Fitting an antibody Fv to an acyl carrier protein

How does a binder grip a surface where acidic side chains lie among exposed hydrophobic ones? Burying a carboxylate strips away its water, so covering the greasy patches also means finding partners for the charges nearby. That is the problem posed by this largely helical site on an acyl carrier protein from Mycoplasmatota.

The target sequence: MEANKLQEIIEKIQNFTKSKVTMDSAFEDLKIDSLSLAEIVFDLEDKYGVTVADEDLMKIKKVKDIEEVFDKTLGK

The starting Fv: VH: QVQLVQSGAEVKKPGASVKVSCKASGYIFIIYSMHWVRQAPGQGLEWMGRISPGRGDTKYAPRLQDRVTMTRDTSTSTVYMELSSLRSEDTAVYYCARSRRNNIAYWGQGTTVTVSS VL: DVVMTQSPLSLPVTLGQPASISCKSSQSLVNKYGSNALNWFQQRPGQSPRRLIYWASNLDSGVPDRFSGSGSGTDFTLKISRVEAEDVGVYYCMQGLQEPLTFGQGTRLEIK

Folding the sequences together gives this model.
Amino acid sequence: MEANKLQEIIEKIQNFTKSKVTMDSAFEDLKIDSLSLAEIVFDLEDKYGVTVADEDLMKIKKVKDIEEVFDKTLGK
Amino acid sequence: QVQLVQSGAEVKKPGASVKVSCKASGYIFIIYSMHWVRQAPGQGLEWMGRISPGRGDTKYAPRLQDRVTMTRDTSTSTVYMELSSLRSEDTAVYYCARSRRNNIAYWGQGTTVTVSS
Amino acid sequence: DVVMTQSPLSLPVTLGQPASISCKSSQSLVNKYGSNALNWFQQRPGQSPRRLIYWASNLDSGVPDRFSGSGSGTDFTLKISRVEAEDVGVYYCMQGLQEPLTFGQGTRLEIK
């Protein structure tokens, strides 16, 4: 995933927490619940015009997992 | 596997109410919106509204806003649509359909509601 | 409300020949990110609708590759490269840009 897209993802997540967001941050540690996480992912889907597989969505635990899931989806 | 199973067919008299259920399985119920769309005999599709089951937020088509109520029960993963003050023109097949944002996919089997005058 | 207009409303086609369905919106369906909020559905006789295409051109899982979607802004097209008997039904476009969600009138595809 391109560096500007990674920065955009981090900035979106940063709006949901006061803790510093890094690629290794776990959403549980950022206190971002599953509903808020889904909204972040769905907003990125709208942006990129794609739909992430449901099984991949369920596996997201850390910020870097979003990058992995979108890399998989966009590389198709 | 995503499944949406709706309650059975209903026959109603004008002025009555109908409540249709839609039981969801195979996904995380609270993170997707559920829409209701109806189709009168021989006609096209009409969006009635949606519910976001996580918070219970609703949005209704303005034409139906006075008569439609959508609710959910998160413990049974079920969405309900209630239409009151039924008229003969409310005769239709009623569908629930899951969306990710406004991208509707996965439709229920439909529930026929007949309003006999 | 966004008005969705399909043409033709009736589309008789010979088996094995191509089919093309037009959908026009009363306003642009491009969202703030440049994506087109346009879906296509197929409804076979007696069945629930089935999504074929999302985001104007993405083929849904399990949909044959003889189906394709194209277009942007206000003008969209669904194409079937070679019509098969199972393609009989009514096809709808739907805009997902804003609520209320709105559908085209439908295009009835029949084998002649």

All structures and binding outcomes here come from computational prediction, not from measurement. Numbering runs sequentially along each chain, without an antibody numbering scheme. Each variant is made from, and compared with, the working design, the best one so far.

1. Does binding get worse or better with heavy-chain p.Ile28Val plus light-chain p.Tyr33Arg and p.Trp55Leu? Far worse, by prediction, so the starting design stays. Originally, heavy-chain Ile28 touches target Met58, light-chain Tyr33 hydrogen-bonds to target Asp43, and light-chain Trp55 covers target Asp46, Gly49 and Val50. The variant cannot be placed reliably. Losing both aromatic rings may be responsible, but no mutation is isolated.

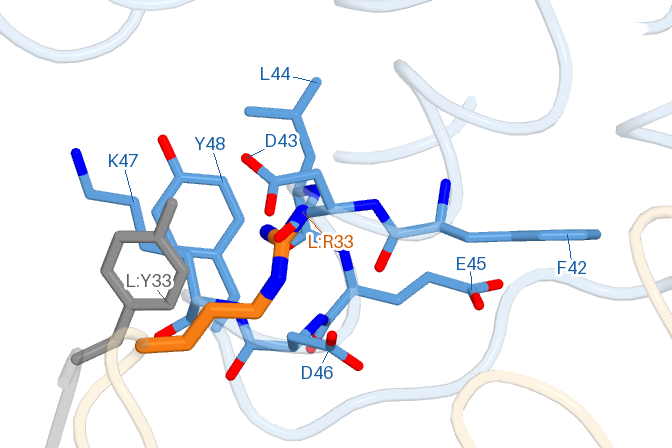
Light-chain p.Tyr33Arg overlaid on the earlier pose, with the old side chain gray, the new orange, and target residues including Asp43, Asp46 and Lys47 blue. Throughout, dashed lines are the polar contacts of just the one model drawn; the text counts only contacts that most of the models share.

2. What happens to binding with light-chain p.Ser35Pro? It is predicted to rise, and this becomes the working design. The CDR-L1 serine hydrogen-bonds to the backbone of target Asp46 and Gly49, whereas proline simply rests against Gly49. Proline restricts its own backbone, so a steadier loop may repay the lost bonds.

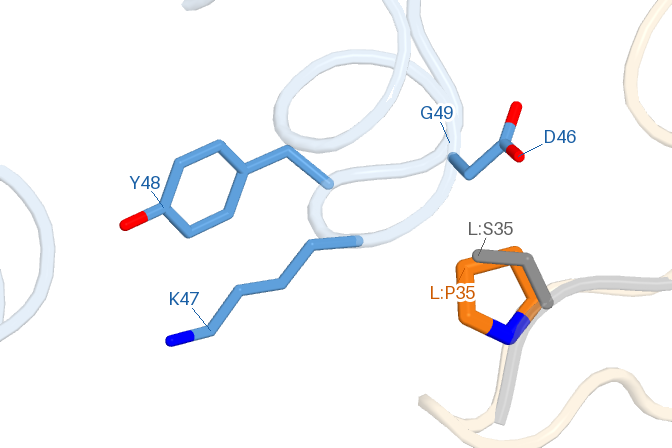
Light-chain p.Ser35Pro beside target Asp46 through Gly49.

3. Would heavy-chain p.Ile28Leu be expected to raise or lower binding? Most likely neither, and it is set aside. Both isomers reach from CDR-H1 to target Met58, suggesting that this hydrophobic contact tolerates either branching pattern.

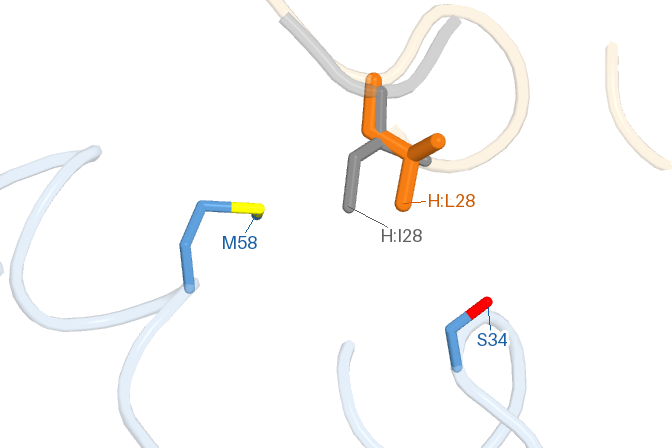
Heavy-chain p.Ile28Leu with target Ser34 and Met58.

4. Is binding worse or better with heavy-chain p.Arg100Trp? Far worse, the prediction says, and arginine stays. From CDR-H3, it forms salt bridges with target Glu45 and Asp54, hydrogen-bonds to the target Val52 backbone and lies against target Phe42. With tryptophan, no dependable pose emerges. A bulky neutral ring presumably cannot replace a flexible cation between these acids.

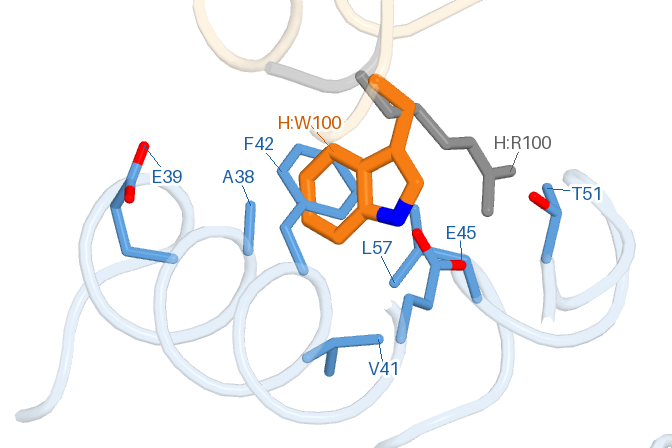
Heavy-chain p.Arg100Trp overlaid on the earlier pose, near target Phe42, Glu45 and Thr51.

5. How does binding respond to heavy-chain p.Ser33Asp with light-chain p.Pro35Ser and p.Gly96Asn? It is predicted to fall, so the variant is dropped. Light-chain Ser35 only grazes the target where proline rests on Gly49, and light-chain Trp55 loses its hydrogen bond to the target Val50 backbone. The other mutated positions make no lasting contact, which points to the proline's loss without proving it.

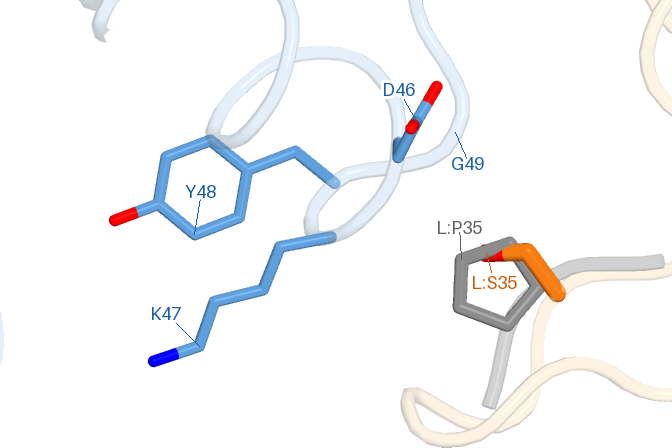
Light-chain p.Pro35Ser beside target Asp46 through Gly49.

6. Would heavy-chain p.Ile28Leu, p.Tyr32Phe and p.Arg55Ser be expected to raise or lower binding? Raise it, most likely, and all are carried forward. In CDR-H1, Leu28 keeps target Met58, while Phe32 keeps target Phe42 and trades tyrosine's hydrogen bond to target Asp54 for contact with target Leu57. In CDR-H2, Ser55 gives up arginine's contact with target Leu35, which heavy-chain Ile31 now touches. A less polar surface may suit this hydrophobic patch, though the credit cannot be divided.

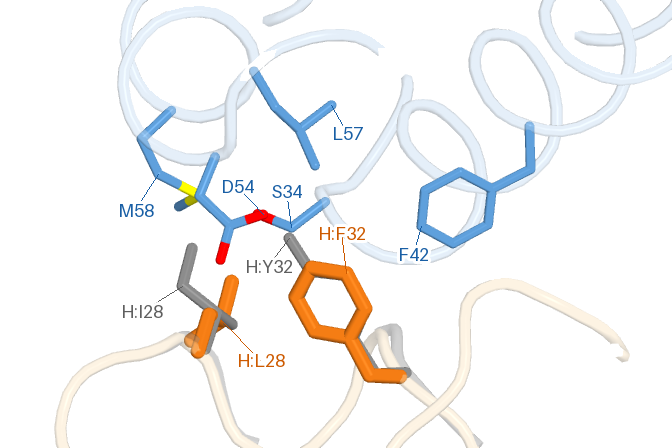
Heavy-chain p.Tyr32Phe and p.Ile28Leu with target Phe42, Asp54, Leu57 and Met58.

7. Does light-chain p.Pro35Ser alone make binding worse or better? Worse, as computed, so proline remains. Serine hydrogen-bonds to the backbone of target Asp46, Lys47 and Gly49, replacing proline's packing against Lys47 and Gly49. Such bonds compete with water, and here they seem worth less than proline's fit or rigidity.

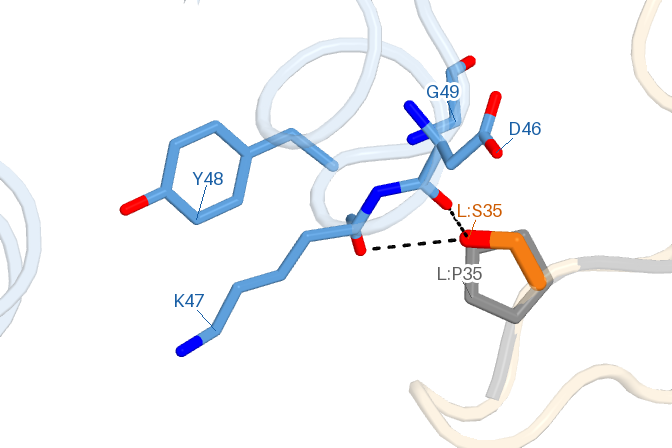
Light-chain p.Pro35Ser with target Asp46, Lys47, Tyr48 and Gly49.

8. What happens with heavy-chain p.Arg98Tyr and p.Arg100Asn plus light-chain p.Tyr54Gly? Predicted binding drops sharply, and none is kept. In the working design, both CDR-H3 arginines pair with target Asp54, and the light-chain framework tyrosine covers target Val50 and Thr51. The variant has no trustworthy pose, plausibly because charge pairing and packing are removed together.

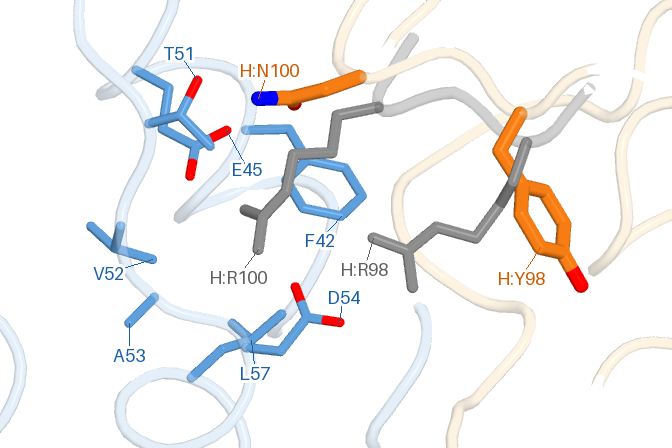
Heavy-chain p.Arg100Asn and p.Arg98Tyr overlaid on the earlier pose, near target Glu45 and Asp54.

9. Should heavy-chain p.Ser99Gly and p.Ala105Asp with light-chain p.Leu29Val raise or lower binding? Raise it, by prediction, giving a new working design. None of these CDR-H3 and CDR-L1 positions holds a target contact before or after, although heavy-chain Ile31 shifts from target Leu35 to Leu57. Loop shape may be involved, but the contacts do not explain the gain.

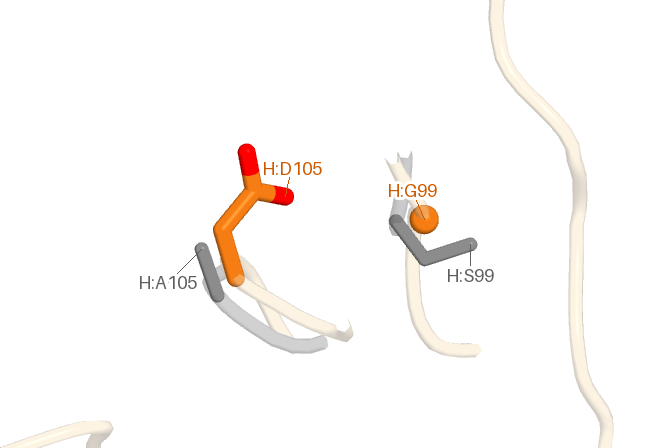
Heavy-chain p.Ser99Gly and p.Ala105Asp, with no target residue close enough to draw.

10. Is binding worse or better with light-chain p.Gly96His? Neither is predicted, so glycine stays. This CDR-L3 position has no lasting target contact with either residue. Heavy-chain Asp105 comes near the like-charged target Asp54, without evident cost.

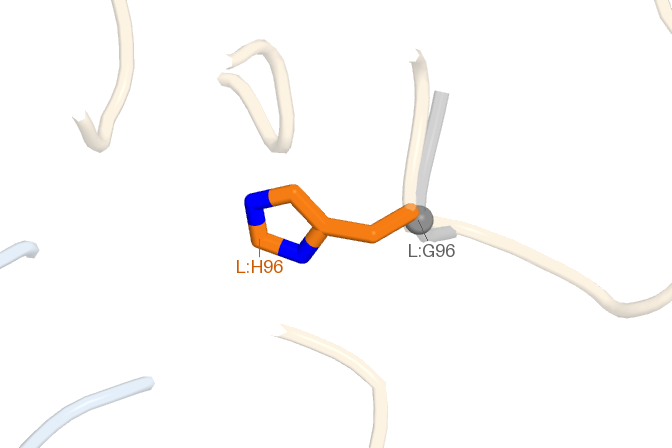
Light-chain p.Gly96His, with no target residue near enough to show.

11. What becomes of binding with heavy-chain p.Leu28Phe and p.Gly54Pro plus light-chain p.Tyr33Asp? It is expected to fall, and the variant is discarded. Light-chain Asp33 gains a salt bridge to target Lys47 but loses tyrosine's hydrogen bonds to target Lys12 and Asp43. Heavy-chain Phe28 still meets target Met58, and heavy-chain Pro54 settles against target Leu35. An acid near target Asp43 and Asp46 may be unwelcome, though the other mutations could contribute.

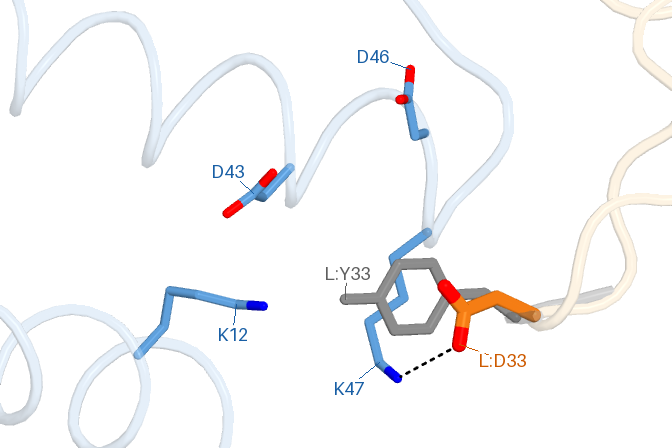
Light-chain p.Tyr33Asp with target Lys12, Asp43, Asp46 and Lys47.

12. Would heavy-chain p.Ile31Gly and p.Arg101Tyr with light-chain p.Trp55Asn be expected to raise or lower binding? Lower it greatly, so the working design stands. Beforehand, heavy-chain Ile31 touches target Ser34, Ala38 and Leu57, heavy-chain Arg101 pairs with target Asp43 and Asp46, and light-chain Trp55 covers the target loop at Gly49 and Val50. Afterward, no pose is convincing. Lost charge, lost bulk or both could explain it.

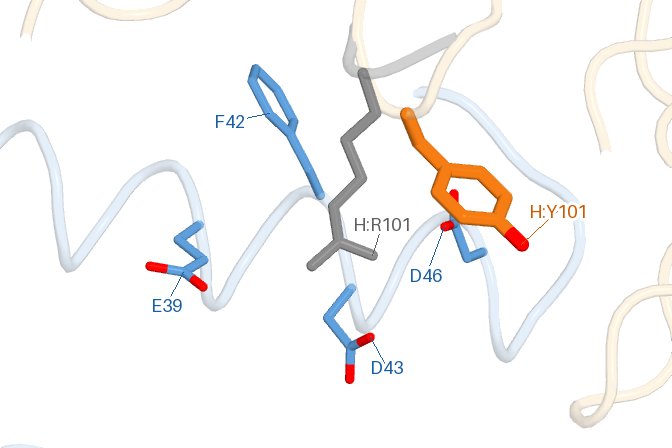
Heavy-chain p.Arg101Tyr overlaid on the earlier pose, near target Phe42, Asp43 and Asp46.

13. Does binding get worse or better with heavy-chain p.Ile30Val and p.Gly54Asn plus light-chain p.Tyr33Asn? Worse, as modelled, and none is retained. Both new heavy-chain residues lean on target Leu35, which their predecessors only brush. Light-chain Asn33 keeps just target Lys47, and the heavy chain loses contacts with target Leu57. Since asparagine is neutral, repulsion may not be the whole story in variant 11, but both variants also replace heavy-chain Gly54.

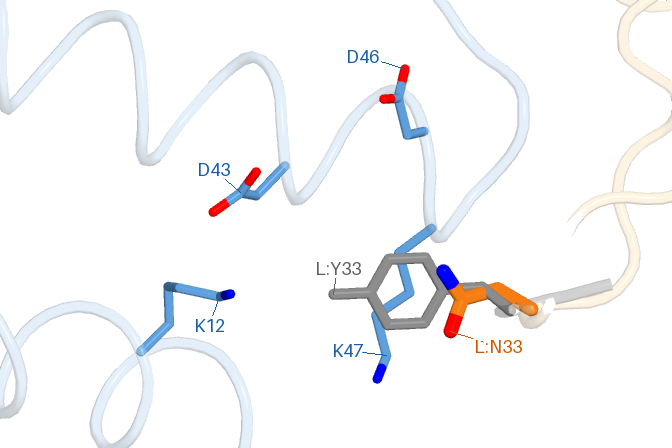
Light-chain p.Tyr33Asn with target Lys12, Asp43, Asp46 and Lys47.

14. What happens with heavy-chain p.Ser55Arg and p.Arg100Lys plus light-chain p.Pro35Gln? Predicted binding stays put, as does the working design. Heavy-chain Lys100 keeps the links to target Glu45 and Val52, loses the salt bridge to Asp54 and hydrogen-bonds to Thr51. Heavy-chain Arg55 regains target Leu35. Light-chain Gln35 preserves proline's packing, adding target Tyr48 and a bond to the target Lys47 backbone. Conserving charge and packing may be enough.

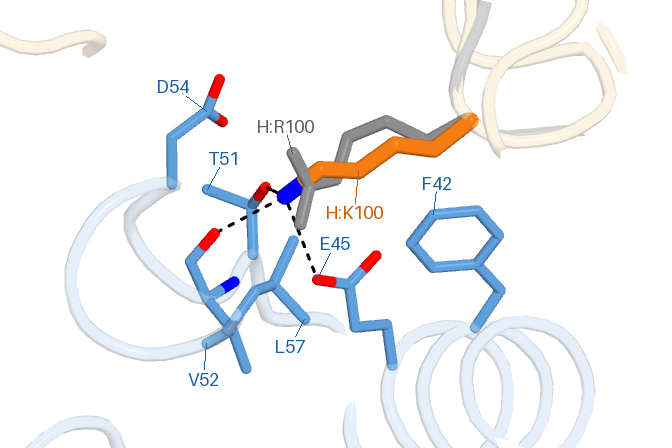
Heavy-chain p.Arg100Lys with target Glu45, Thr51, Val52 and Asp54.

15. Should heavy-chain p.Arg100Lys and p.Asp105Ala with light-chain p.Gly96Asn raise or lower binding? Neither, by prediction, and they are not adopted. Lysine again pairs with target Glu45 but not Asp54, while the other mutated positions still lack steady contacts. Heavy-chain Asn103 gains a hydrogen bond to target Asp46, and packing on target Leu57 is lost. Lysine again seems tolerated, although opposing effects could be cancelling.

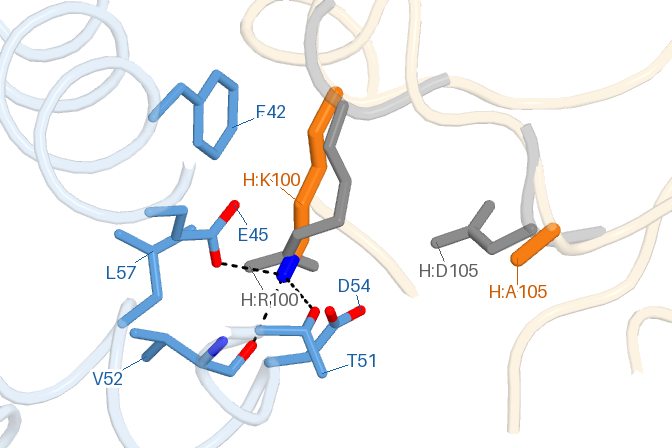
Heavy-chain p.Arg100Lys and p.Asp105Ala with target Phe42, Glu45 and Asp54.

16. Is binding worse or better with heavy-chain p.Arg100Phe plus light-chain p.Tyr33Trp and p.Tyr54Ser? Far worse, as computed, and the variant is dropped. The Fv sits differently. Heavy-chain Phe100 meets target Leu37, Ala38 and Leu57 instead of the acids, light-chain Trp33 moves toward target Glu39 and Phe42, and light-chain Ser54 loses target Val50 and Thr51. Removing the cation may release the anchor that sets the orientation.

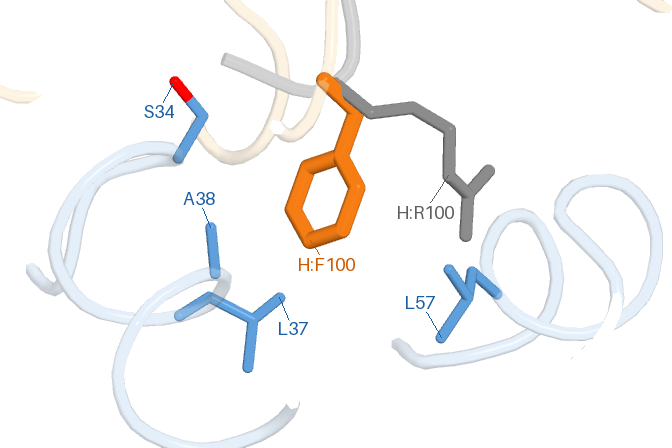
Heavy-chain p.Arg100Phe, with the old binder overlaid on the new pose, near target Leu37, Ala38 and Leu57.

17. What does light-chain p.Tyr33Phe do to binding? It is predicted to stay level, and tyrosine is kept. Phenylalanine retains contact with target Lys47 but loses the hydrogen bonds to target Lys12 and Asp43 and the packing on Asp43 and Asp46. The hydroxyl therefore looks dispensable. The ring may matter, but contacts do not show why, since aspartate and asparagine also reach Lys47.

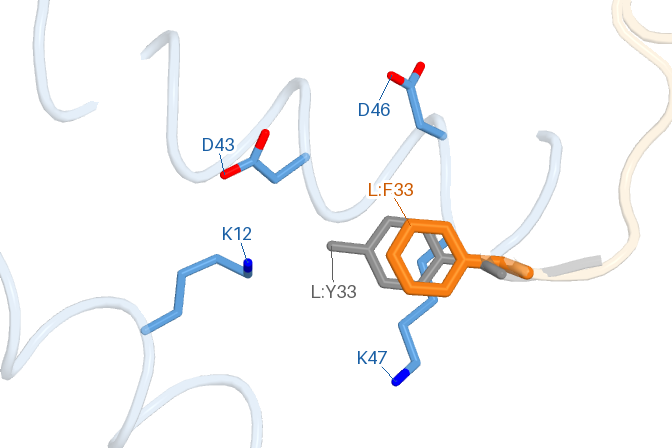
Light-chain p.Tyr33Phe with target Lys12, Asp43, Asp46 and Lys47.

18. Would heavy-chain p.Pro53Ile be expected to raise or lower binding? Most likely neither, so proline stays. Neither residue at this CDR-H2 position engages the target steadily. Heavy-chain Phe32 loses target Leu57, suggesting that this contact alone is not decisive.

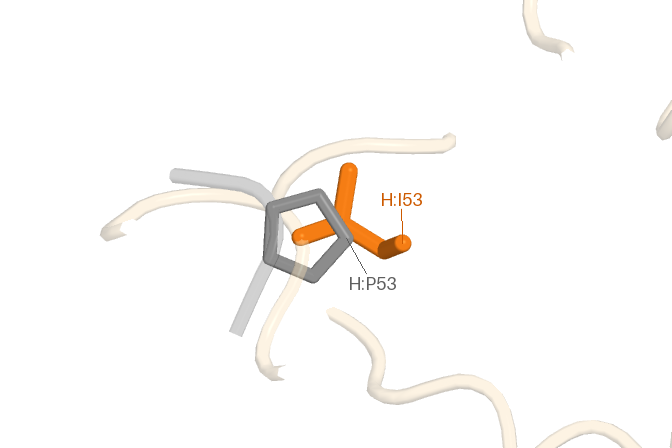
Heavy-chain p.Pro53Ile, with no target residue close enough to draw.

The best design overall is variant 9, predicted to bind far better than the start through a confidently modelled interface. It carries heavy-chain p.Ile28Leu, p.Tyr32Phe, p.Arg55Ser, p.Ser99Gly and p.Ala105Asp, with light-chain p.Leu29Val and p.Ser35Pro.

Its sequence: VH: QVQLVQSGAEVKKPGASVKVSCKASGYLFIIFSMHWVRQAPGQGLEWMGRISPGSGDTKYAPRLQDRVTMTRDTSTSTVYMELSSLRSEDTAVYYCARGRRNNIDYWGQGTTVTVSS VL: DVVMTQSPLSLPVTLGQPASISCKSSQSVVNKYGPNALNWFQQRPGQSPRRLIYWASNLDSGVPDRFSGSGSGTDFTLKISRVEAEDVGVYYCMQGLQEPLTFGQGTRLEIK

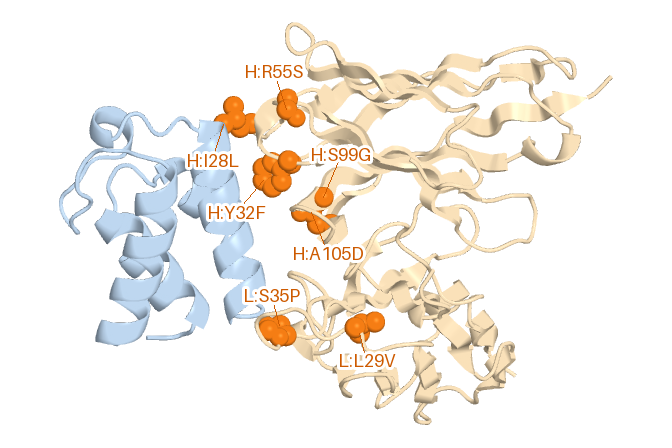
The whole final complex, with the target pale blue, the binder pale orange and side chains that differ from the start as orange spheres.

What, then, does this target want? The predictions favor a positively charged CDR-H3, with heavy-chain Arg98, Arg100 and Arg101 meeting target Asp43, Glu45, Asp46 and Asp54. Of these, only position 100 is tested alone, and it appears to need a long cation, arginine or perhaps lysine. Alongside, they favor hydrophobic heavy-chain residues at 28, 31 and 32 over target Ala38, Phe42, Leu57 and Met58.

On the light chain, they favor proline over serine at 35. Less certainly, because the evidence comes from combined mutations, they favor aromatic rings at 33, 54 and 55 along target Asp46 through Thr51. They argue against neutralizing the CDR-H3 arginines, shrinking those rings, or giving up close packing merely to add hydrogen bonds.